User: The target is the endoribonuclease YbeY from unclassified Elusimicrobiota.

Target sequence: MGRQGLTLRVAGLAALPAPARKPRLFETAVRKTFARERARAKGEVSVVITTRTKMRALNLEFLGRDDDTDVISFAHDPVPGLPAAEQALGDIYISSWMAARQAKELGHGVLREILTLVVHGALHILGYHDAAPRDRARMFRRQDEIMASLPR

Starting minibinder: MSRIRVTFRPEAISSSGSSGPATAPATVEIEADSPDELIARLEELIGVLRRLLEEAERTGSEALRVVSAGILRQAKRLLTHVRKEAARASQ

Backbone model:
Amino acid sequence: MGRQGLTLRVAGLAALPAPARKPRLFETAVRKTFARERARAKGEVSVVITTRTKMRALNLEFLGRDDDTDVISFAHDPVPGLPAAEQALGDIYISSWMAARQAKELGHGVLREILTLVVHGALHILGYHDAAPRDRARMFRRQDEIMASLPR
Amino acid sequence: MSRIRVTFRPEAISSSGSSGPATAPATVEIEADSPDELIARLEELIGVLRRLLEEAERTGSEALRVVSAGILRQAKRLLTHVRKEAARASQ
Repeated sequence: MGRQGLTLRVAGLAALPAPARKPRLFETAVRKTFARERARAKGEVSVVITTRTKMRALNLEFLGRDDDTDVISFAHDPVPGLPAAEQALGDIYISSWMAARQAKELGHGVLREILTLVVHGALHILGYHDAAPRDRARMFRRQDEIMASLPR
Repeated sequence: MSRIRVTFRPEAISSSGSSGPATAPATVEIEADSPDELIARLEELIGVLRRLLEEAERTGSEALRVVSAGILRQAKRLLTHVRKEAARASQ
């Protein structure tokens, strides 16, 4: 509550199994990502859980890839004249299907996988990229540090 | 009042191992010479975006839906803010 200006909007929780419907933990993950990167903690981040079909459509239309993906992030430019606390900073779209598949492959629960993807998306909003090997290594190191800081 | 340029630019970034050509950001610009004109332009934009959301539903275009919804959300916030500022100034 306090004077934190960072808020989280969550949509599509029904696409997750009940134990993974933990939007307060999604918010914690985003807040810790911003704090670890010393980024301005004002504005709104959206997390949208969506379907395989919708994620494939987004991947094809925005990134030219006719394939599955786990997370796509949309970073927004500031809107002039709108106070920082009212800005929409970005949206993180997560495939519930891919998250469930990856959780099974990695031997952990869906909640942990969703939190990992939320952190990954938040790093993208903050300007991290993972195309070049050096950038990828730096991004995953930060991701691991942030995940270790989350409550169990 | 000076022209007001408002840009809404979502930028898609994927974490997958697949790569492809980057798409250009979707951008909407509004020019207005006064707060009253800005309100009118935002109301017009919001109307267009609502129609685009209806089109996206009919065609199943997820990209159109995401872009339109994202811009609509920010346009509504700006409209609310500009109306509040105009009301305060008119006291």

Expert: Every structure and binding outcome here is predicted, not measured.

User: Assess whether Phe8→Gln, Ser14→Arg and Val66→Thr damage predicted binding. In the binder's first strand, Phe8 touches target Val79, and Ser14 meets Leu63 and Thr69. Its second helix sets Val66 against target Leu58, Phe74 and Tyr93.

Expert: They do; predicted binding suffers badly. Gln8 moves to target His76, Arg14 pairs with Asp70, and Thr66 brings a hydroxyl into a hydrophobic patch. The strand's backbone pairing slips, possibly disrupting its fit.

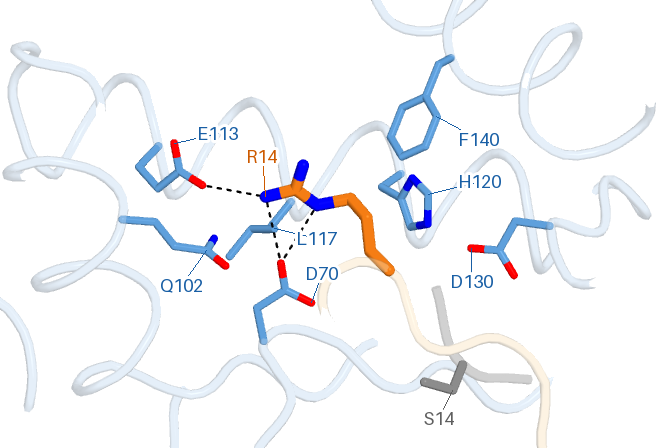
Ser14→Arg near target Asp70 and His120, with the old binder overlaid on the new pose (old side chain gray, new orange, target blue). Dashes in these pictures mark polar contacts in a single prediction; only those that persist from model to model count as bonds in the text.

User: Would Val67→Ile, Leu78→Asn and His81→Tyr change binding? These helix residues touch target Phe62, Val79 and the Gly81–Pro83 loop, respectively.

Expert: Yes, predicted binding is far weaker. No reliable pose emerges, so contacts cannot explain why.

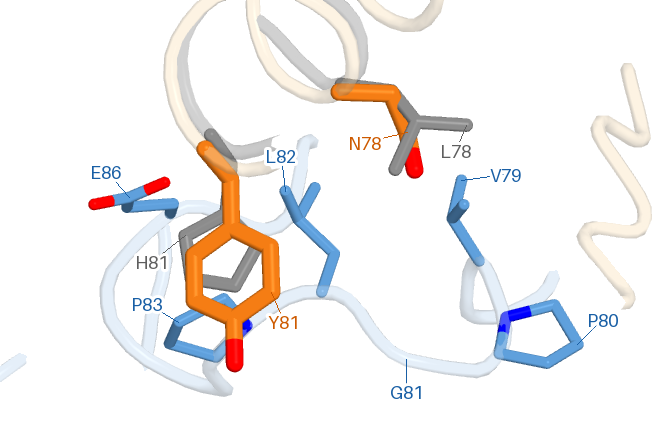
His81→Tyr and Leu78→Asn by target Val79, Gly81 and Pro83.

User: Is the variant with Pro10→Leu and Pro21→Ser predicted to bind more strongly? Pro10, in the first strand, touches target Phe74; Pro21, in the second, has no steady partner.

Expert: Yes, much more strongly, and it becomes the template. Leu10 reaches target His76 as well, Ser21 hydrogen-bonds to Asp130, and binder Arg9 gains a backbone bond to target Asp77. Replacing proline restores a backbone NH and may let the strands settle, though neither substitution is tested alone.

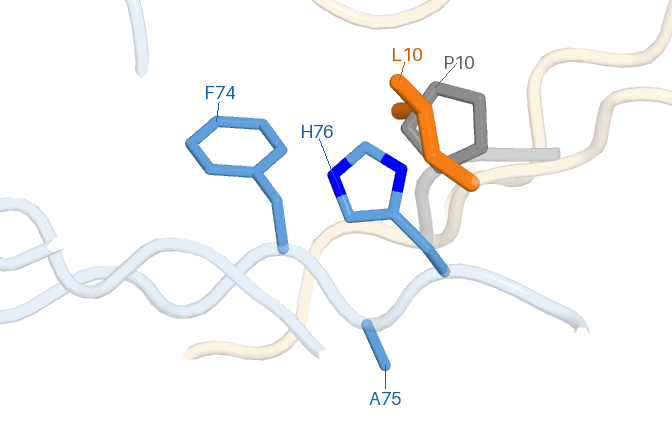
Pro10→Leu beside target Phe74 and His76.

User: Should Val66→Ala and Val67→Leu go into affinity maturation? These helix valines cover target Leu58, Phe74, Tyr93 and Phe62.

Expert: No; they are predicted to undermine binding. Ala66 keeps only target Phe74, and Leu67 just grazes Phe62, probably leaving the hydrophobic patch underfilled.

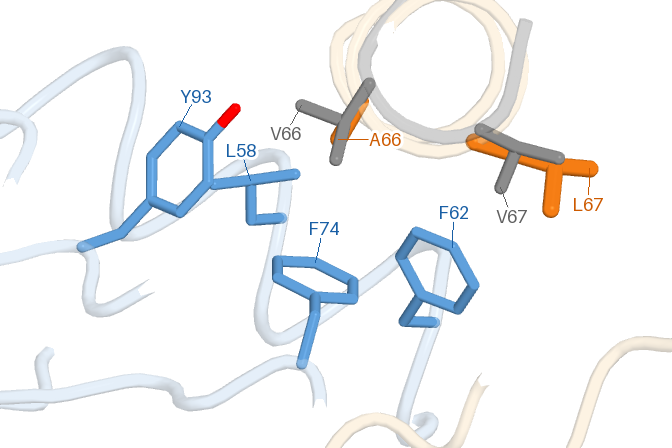
Val66→Ala and Val67→Leu by target Leu58, Phe62, Phe74 and Tyr93.

User: What's the verdict on Ala22→Lys and Arg77→Gln? Second-strand Ala22 brushes target Leu63. Helix residue Arg77 forms a salt bridge with target Glu44, touches Leu82 and bonds to Glu86's backbone.

Expert: Unfavorable: much weaker predicted binding. Lys22 rests on target Leu63, while Gln77 retains only Leu82. Losing arginine's charge and reach is a plausible cause.

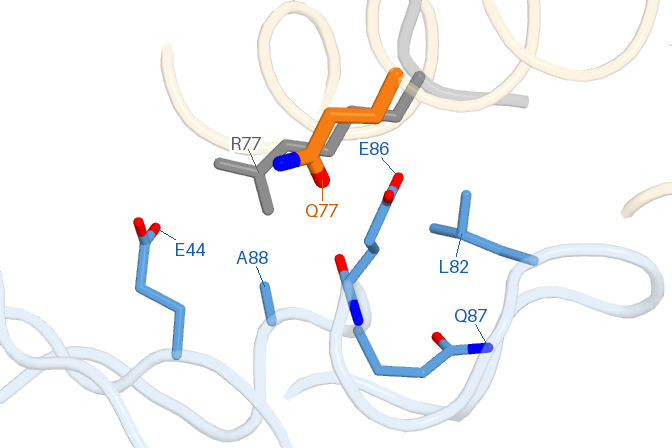
Arg77→Gln near target Glu44, Leu82 and Glu86.

User: Assess whether Ser21→Val and Arg73→Val damage binding. Ser21 bonds to target Asp130; Arg73, on the helix, pairs with target Glu44 and Asp91 but lies near the target's Arg9.

Expert: They don't; predicted binding is stable, and the template stays. Neither valine makes steady contact, so those polar links look dispensable. Relief of the arginines' repulsion may offset the loss.

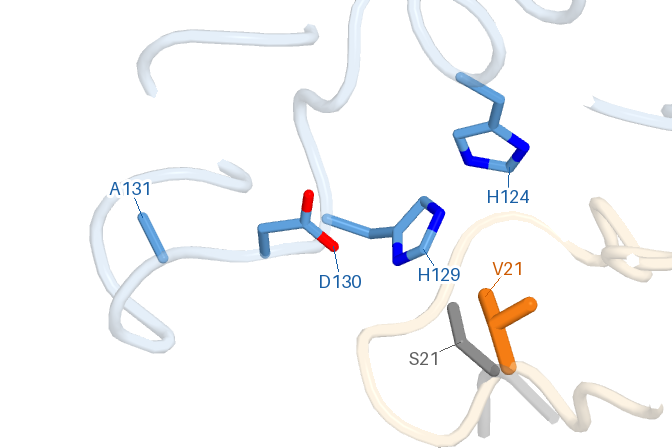
Ser21→Val near target Asp130.

User: Would Phe8→Tyr, Ala24→Gly and Arg73→Lys change binding? Phe8 touches target Val79, second-strand Ala24 touches Phe62, and Arg73 makes its salt bridges.

Expert: Yes, predicted binding is weaker. Tyr8 and Lys73 preserve those contacts, but Gly24 loses target Phe62, and bonds to His120 and Asp130 disappear. Glycine may loosen the strand.

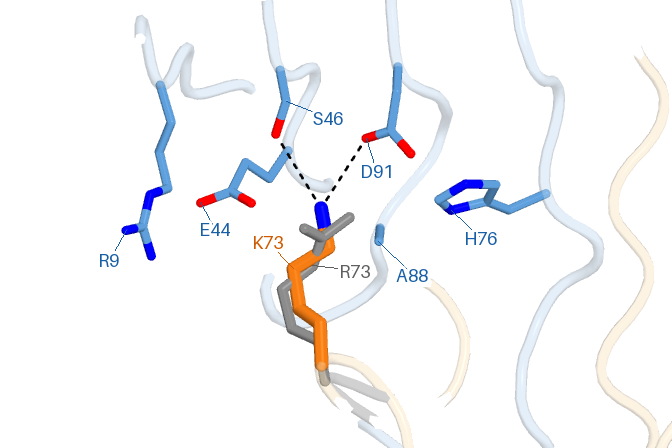
Arg73→Lys near target Glu44, Ser46 and Asp91.

User: Is the variant with Ala24→Asp, Glu62→Arg and Val67→Ala predicted to bind more strongly? Ala24 and Val67 touch target Phe62; the binder's helix residue Glu62 lies against target Lys54 and Leu58.

Expert: No, it appears to bind far more weakly. Asp24 and Ala67 largely abandon target Phe62. Arg62 adds contacts, but puts positive charge beside target Lys54. Both effects could hurt.

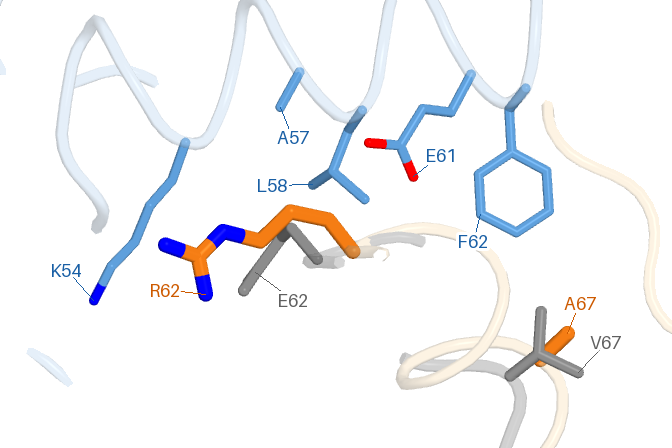
Glu62→Arg and Val67→Ala by target Lys54, Leu58 and Phe62.

User: Should Glu11→Thr, Ser15→Glu and Ala24→Leu go forward? In the first strand, Glu11 pairs with target Ala75's backbone and Ser15 bonds to His120. Ala24 touches target Phe62.

Expert: Optional; predicted binding seems unaffected, so the template stands. Thr11 keeps the backbone bond, which needs no particular side chain, and Leu24 keeps target Phe62. Glu15 bonds to target His120 and His124, a gain perhaps cancelled by Asp130's nearby negative charge.

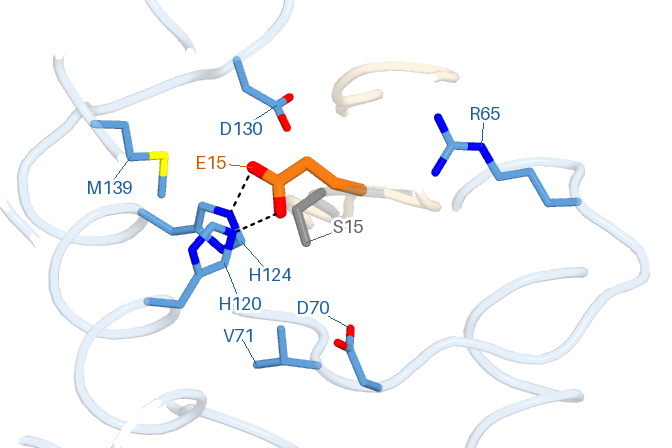
Ser15→Glu near target His120, His124 and Asp130.

User: What's the verdict on Phe8→Trp and Leu10→Val? These strand residues touch target Val79 and the Phe74/His76 pair, respectively.

Expert: Unfavorable: weaker predicted binding. Both keep their partners, so local contacts explain little. Farther along, the binder loses hydrogen bonds to target His120 and Asp130, suggesting the strands sit differently.

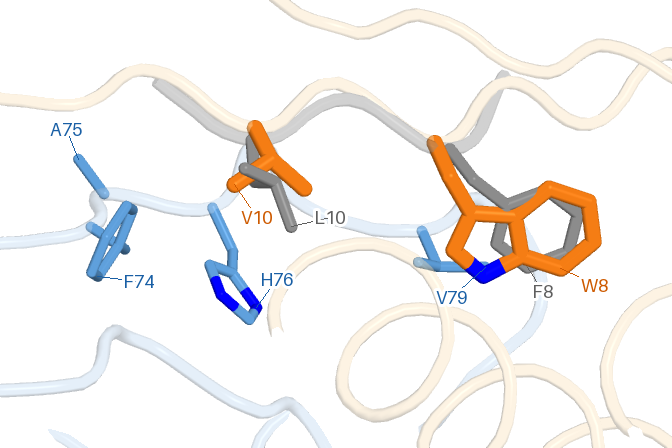
Leu10→Val and Phe8→Trp by target Phe74, His76 and Val79.

User: Assess whether Phe8→Arg, Leu10→His and Ser14→His damage binding. The originals touch target Val79, Phe74/His76 and Leu63, respectively.

Expert: They do; predicted binding drops sharply and the pose shifts. Arg8 pairs with target Asp91, His10 meets Phe62 and Phe74, and His14 bonds to Arg65. Backbone bonds to target Ala75 and Asp77 vanish, so the new polar contacts apparently cannot replace the original strand alignment.

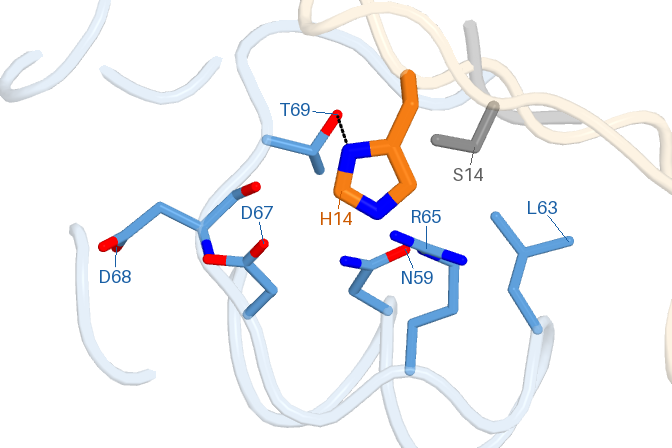
Ser14→His near target Arg65, Asp68 and Thr69, with the old binder overlaid on the new pose.

User: Would Leu10→Asn, Ala22→Val and Glu62→Tyr change binding? Leu10 covers target Phe74 and His76, Ala22 brushes Leu63, and Glu62 meets Lys54 and Leu58.

Expert: Yes, predicted binding is weaker. Asn10 scarcely reaches target Phe74, Val22 has no steady partner, and Tyr62 keeps its neighbors without the negative charge. Reduced packing and poorer charge matching may both contribute.

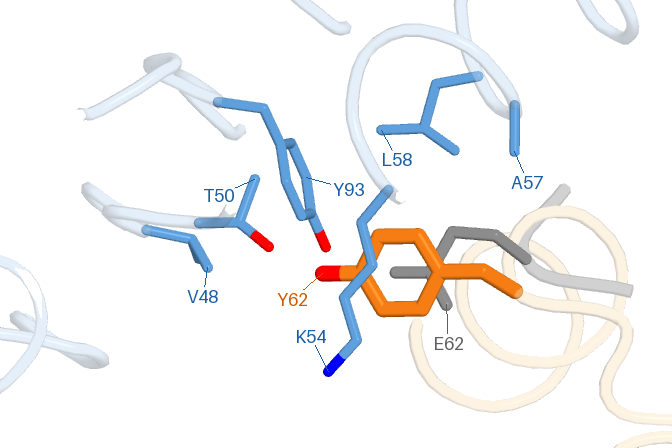
Glu62→Tyr beside target Lys54 and Leu58.

User: Is the variant with Gln74→Leu and Leu78→Phe predicted to bind more strongly? On the helix, Gln74 touches target Val79 and bonds to Ala88's backbone; Leu78 touches Gly81.

Expert: No, it appears to bind more weakly. Phe78 contacts more of the target loop, but Leu74 cannot make glutamine's side-chain hydrogen bond. Extra hydrophobic bulk seems a poor trade here.

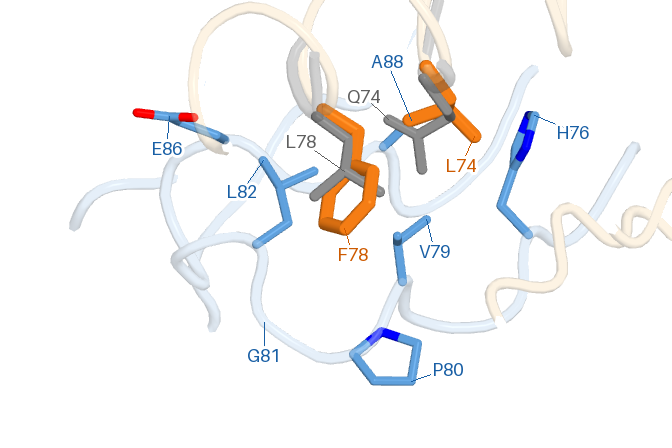
Gln74→Leu and Leu78→Phe by target Val79, Gly81 and Ala88.

User: Should Glu62→Lys and Arg77→Met go forward? Glu62 adjoins target Lys54, while Arg77 links to Glu44 and Glu86's backbone.

Expert: No; they are predicted to undermine binding severely. Lys62 puts like charge beside target Lys54, and Met77 touches Leu82 and Glu86 without either polar link. As in earlier steps, the original charges seem better matched.

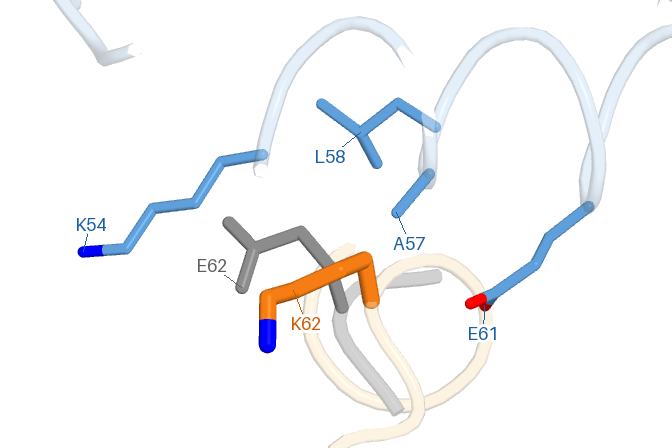
Glu62→Lys near target Lys54, Ala57 and Leu58.

User: What's the verdict on Arg9→Thr, Gln74→Ala and His81→Met? The binder's strand residue Arg9 forms a salt bridge with target Asp77. Gln74 and His81 bond to the backbones of target Ala88 and Gly81.

Expert: Unfavorable: much weaker predicted binding. Thr9 keeps its backbone pairing, Ala74 grazes target Val79, and Met81 touches Pro83. The salt bridge and both helix hydrogen bonds are gone, probably loosening the hold on this loop.

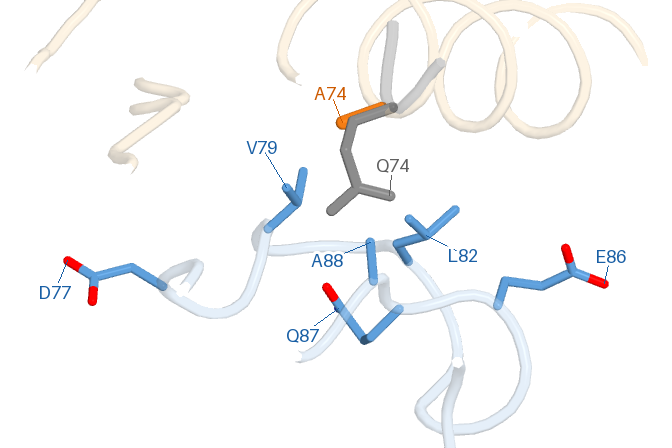
Gln74→Ala near target Val79 and Ala88.

User: Assess whether Ser15→Lys, Ser21→Trp and Gln74→Tyr damage binding. They replace hydrogen-bond partners of target His120, Asp130 and Ala88, respectively.

Expert: They do; predicted binding suffers. Lys15 pairs with target Asp70, Trp21 lies along His129–Ala131, and Tyr74 keeps the Ala88 bond while adding others. These richer contacts don't explain the decline.

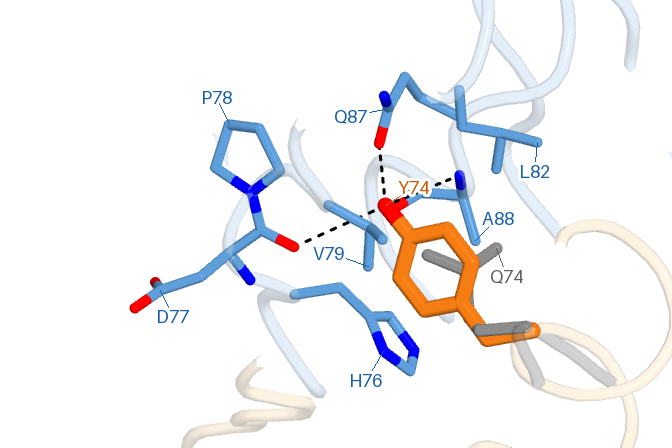
Gln74→Tyr among target His76, Asp77, Gln87 and Ala88.

User: Would Ile13→Thr, Pro25→Ser and Ser61→Arg change binding? First-strand Ile13 pairs with target Ser73's backbone and touches His124. Second-strand Pro25 and loop residue Ser61 have no steady partners.

Expert: Yes, predicted binding is stronger, making this the template. Thr13 keeps both contacts, while Ser25 and Arg61 only brush target Phe62 and Glu61. Binder Ser14, Ala22 and Ala26 gain contacts with target Asn59, Arg65 and Phe62, respectively. Removing another proline may help the strand settle, but the credit is shared.

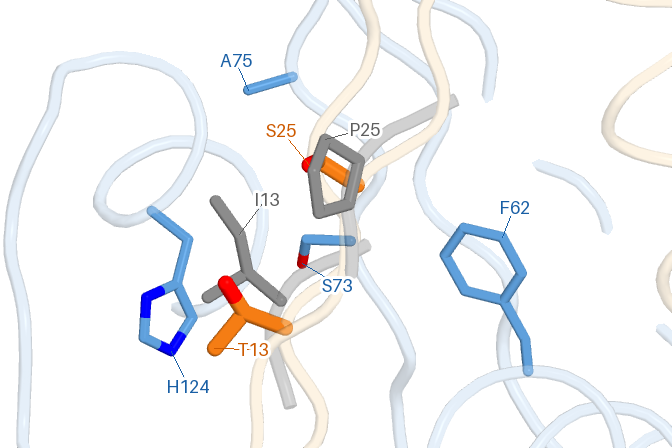
Ile13→Thr and Pro25→Ser near target Ser73, His124 and Phe62.

User: Which design is best overall, and what does this target want?

Expert: The best carries Pro10→Leu, Ile13→Thr, Pro21→Ser, Pro25→Ser and Ser61→Arg, and is predicted to bind far better than the start.

Final sequence: MSRIRVTFRLEATSSSGSSGSATASATVEIEADSPDELIARLEELIGVLRRLLEEAERTGREALRVVSAGILRQAKRLLTHVRKEAARASQ

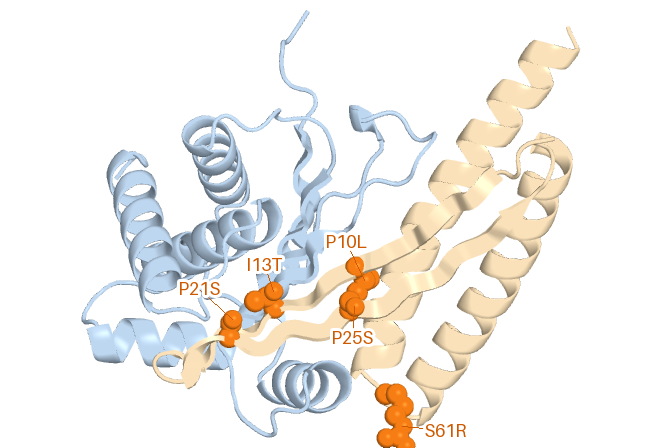
The final complex, target pale blue and binder pale orange, with changed side chains as orange spheres.

Substitutions always come in groups, so individual preferences are inferences. The predictions favor a binder strand whose positions 9, 11 and 13 pair with the backbone of target Asp77, Ala75 and Ser73. Along it, they favor Phe8 and Leu10 for hydrophobic packing and a small, polar Ser14. The second strand seems best without prolines at 21 and 25, and with a nonpolar side chain at 24 against target Phe62.

On the binder's helix, they favor Val66 and Val67 on the hydrophobic patch, acidic Glu62 beside target Lys54, and basic Arg77 facing target Glu44. Gln74 and His81 supply hydrogen bonds to the target loop, with Leu78 packed between them. Binder positions 11, 15 and 73 tolerate some change.

The predictions argue against shifting the strand pairing, thinning the hydrophobic contacts, placing positive charge at binder position 62, neutralizing position 77, or adding bulk merely to gain contacts.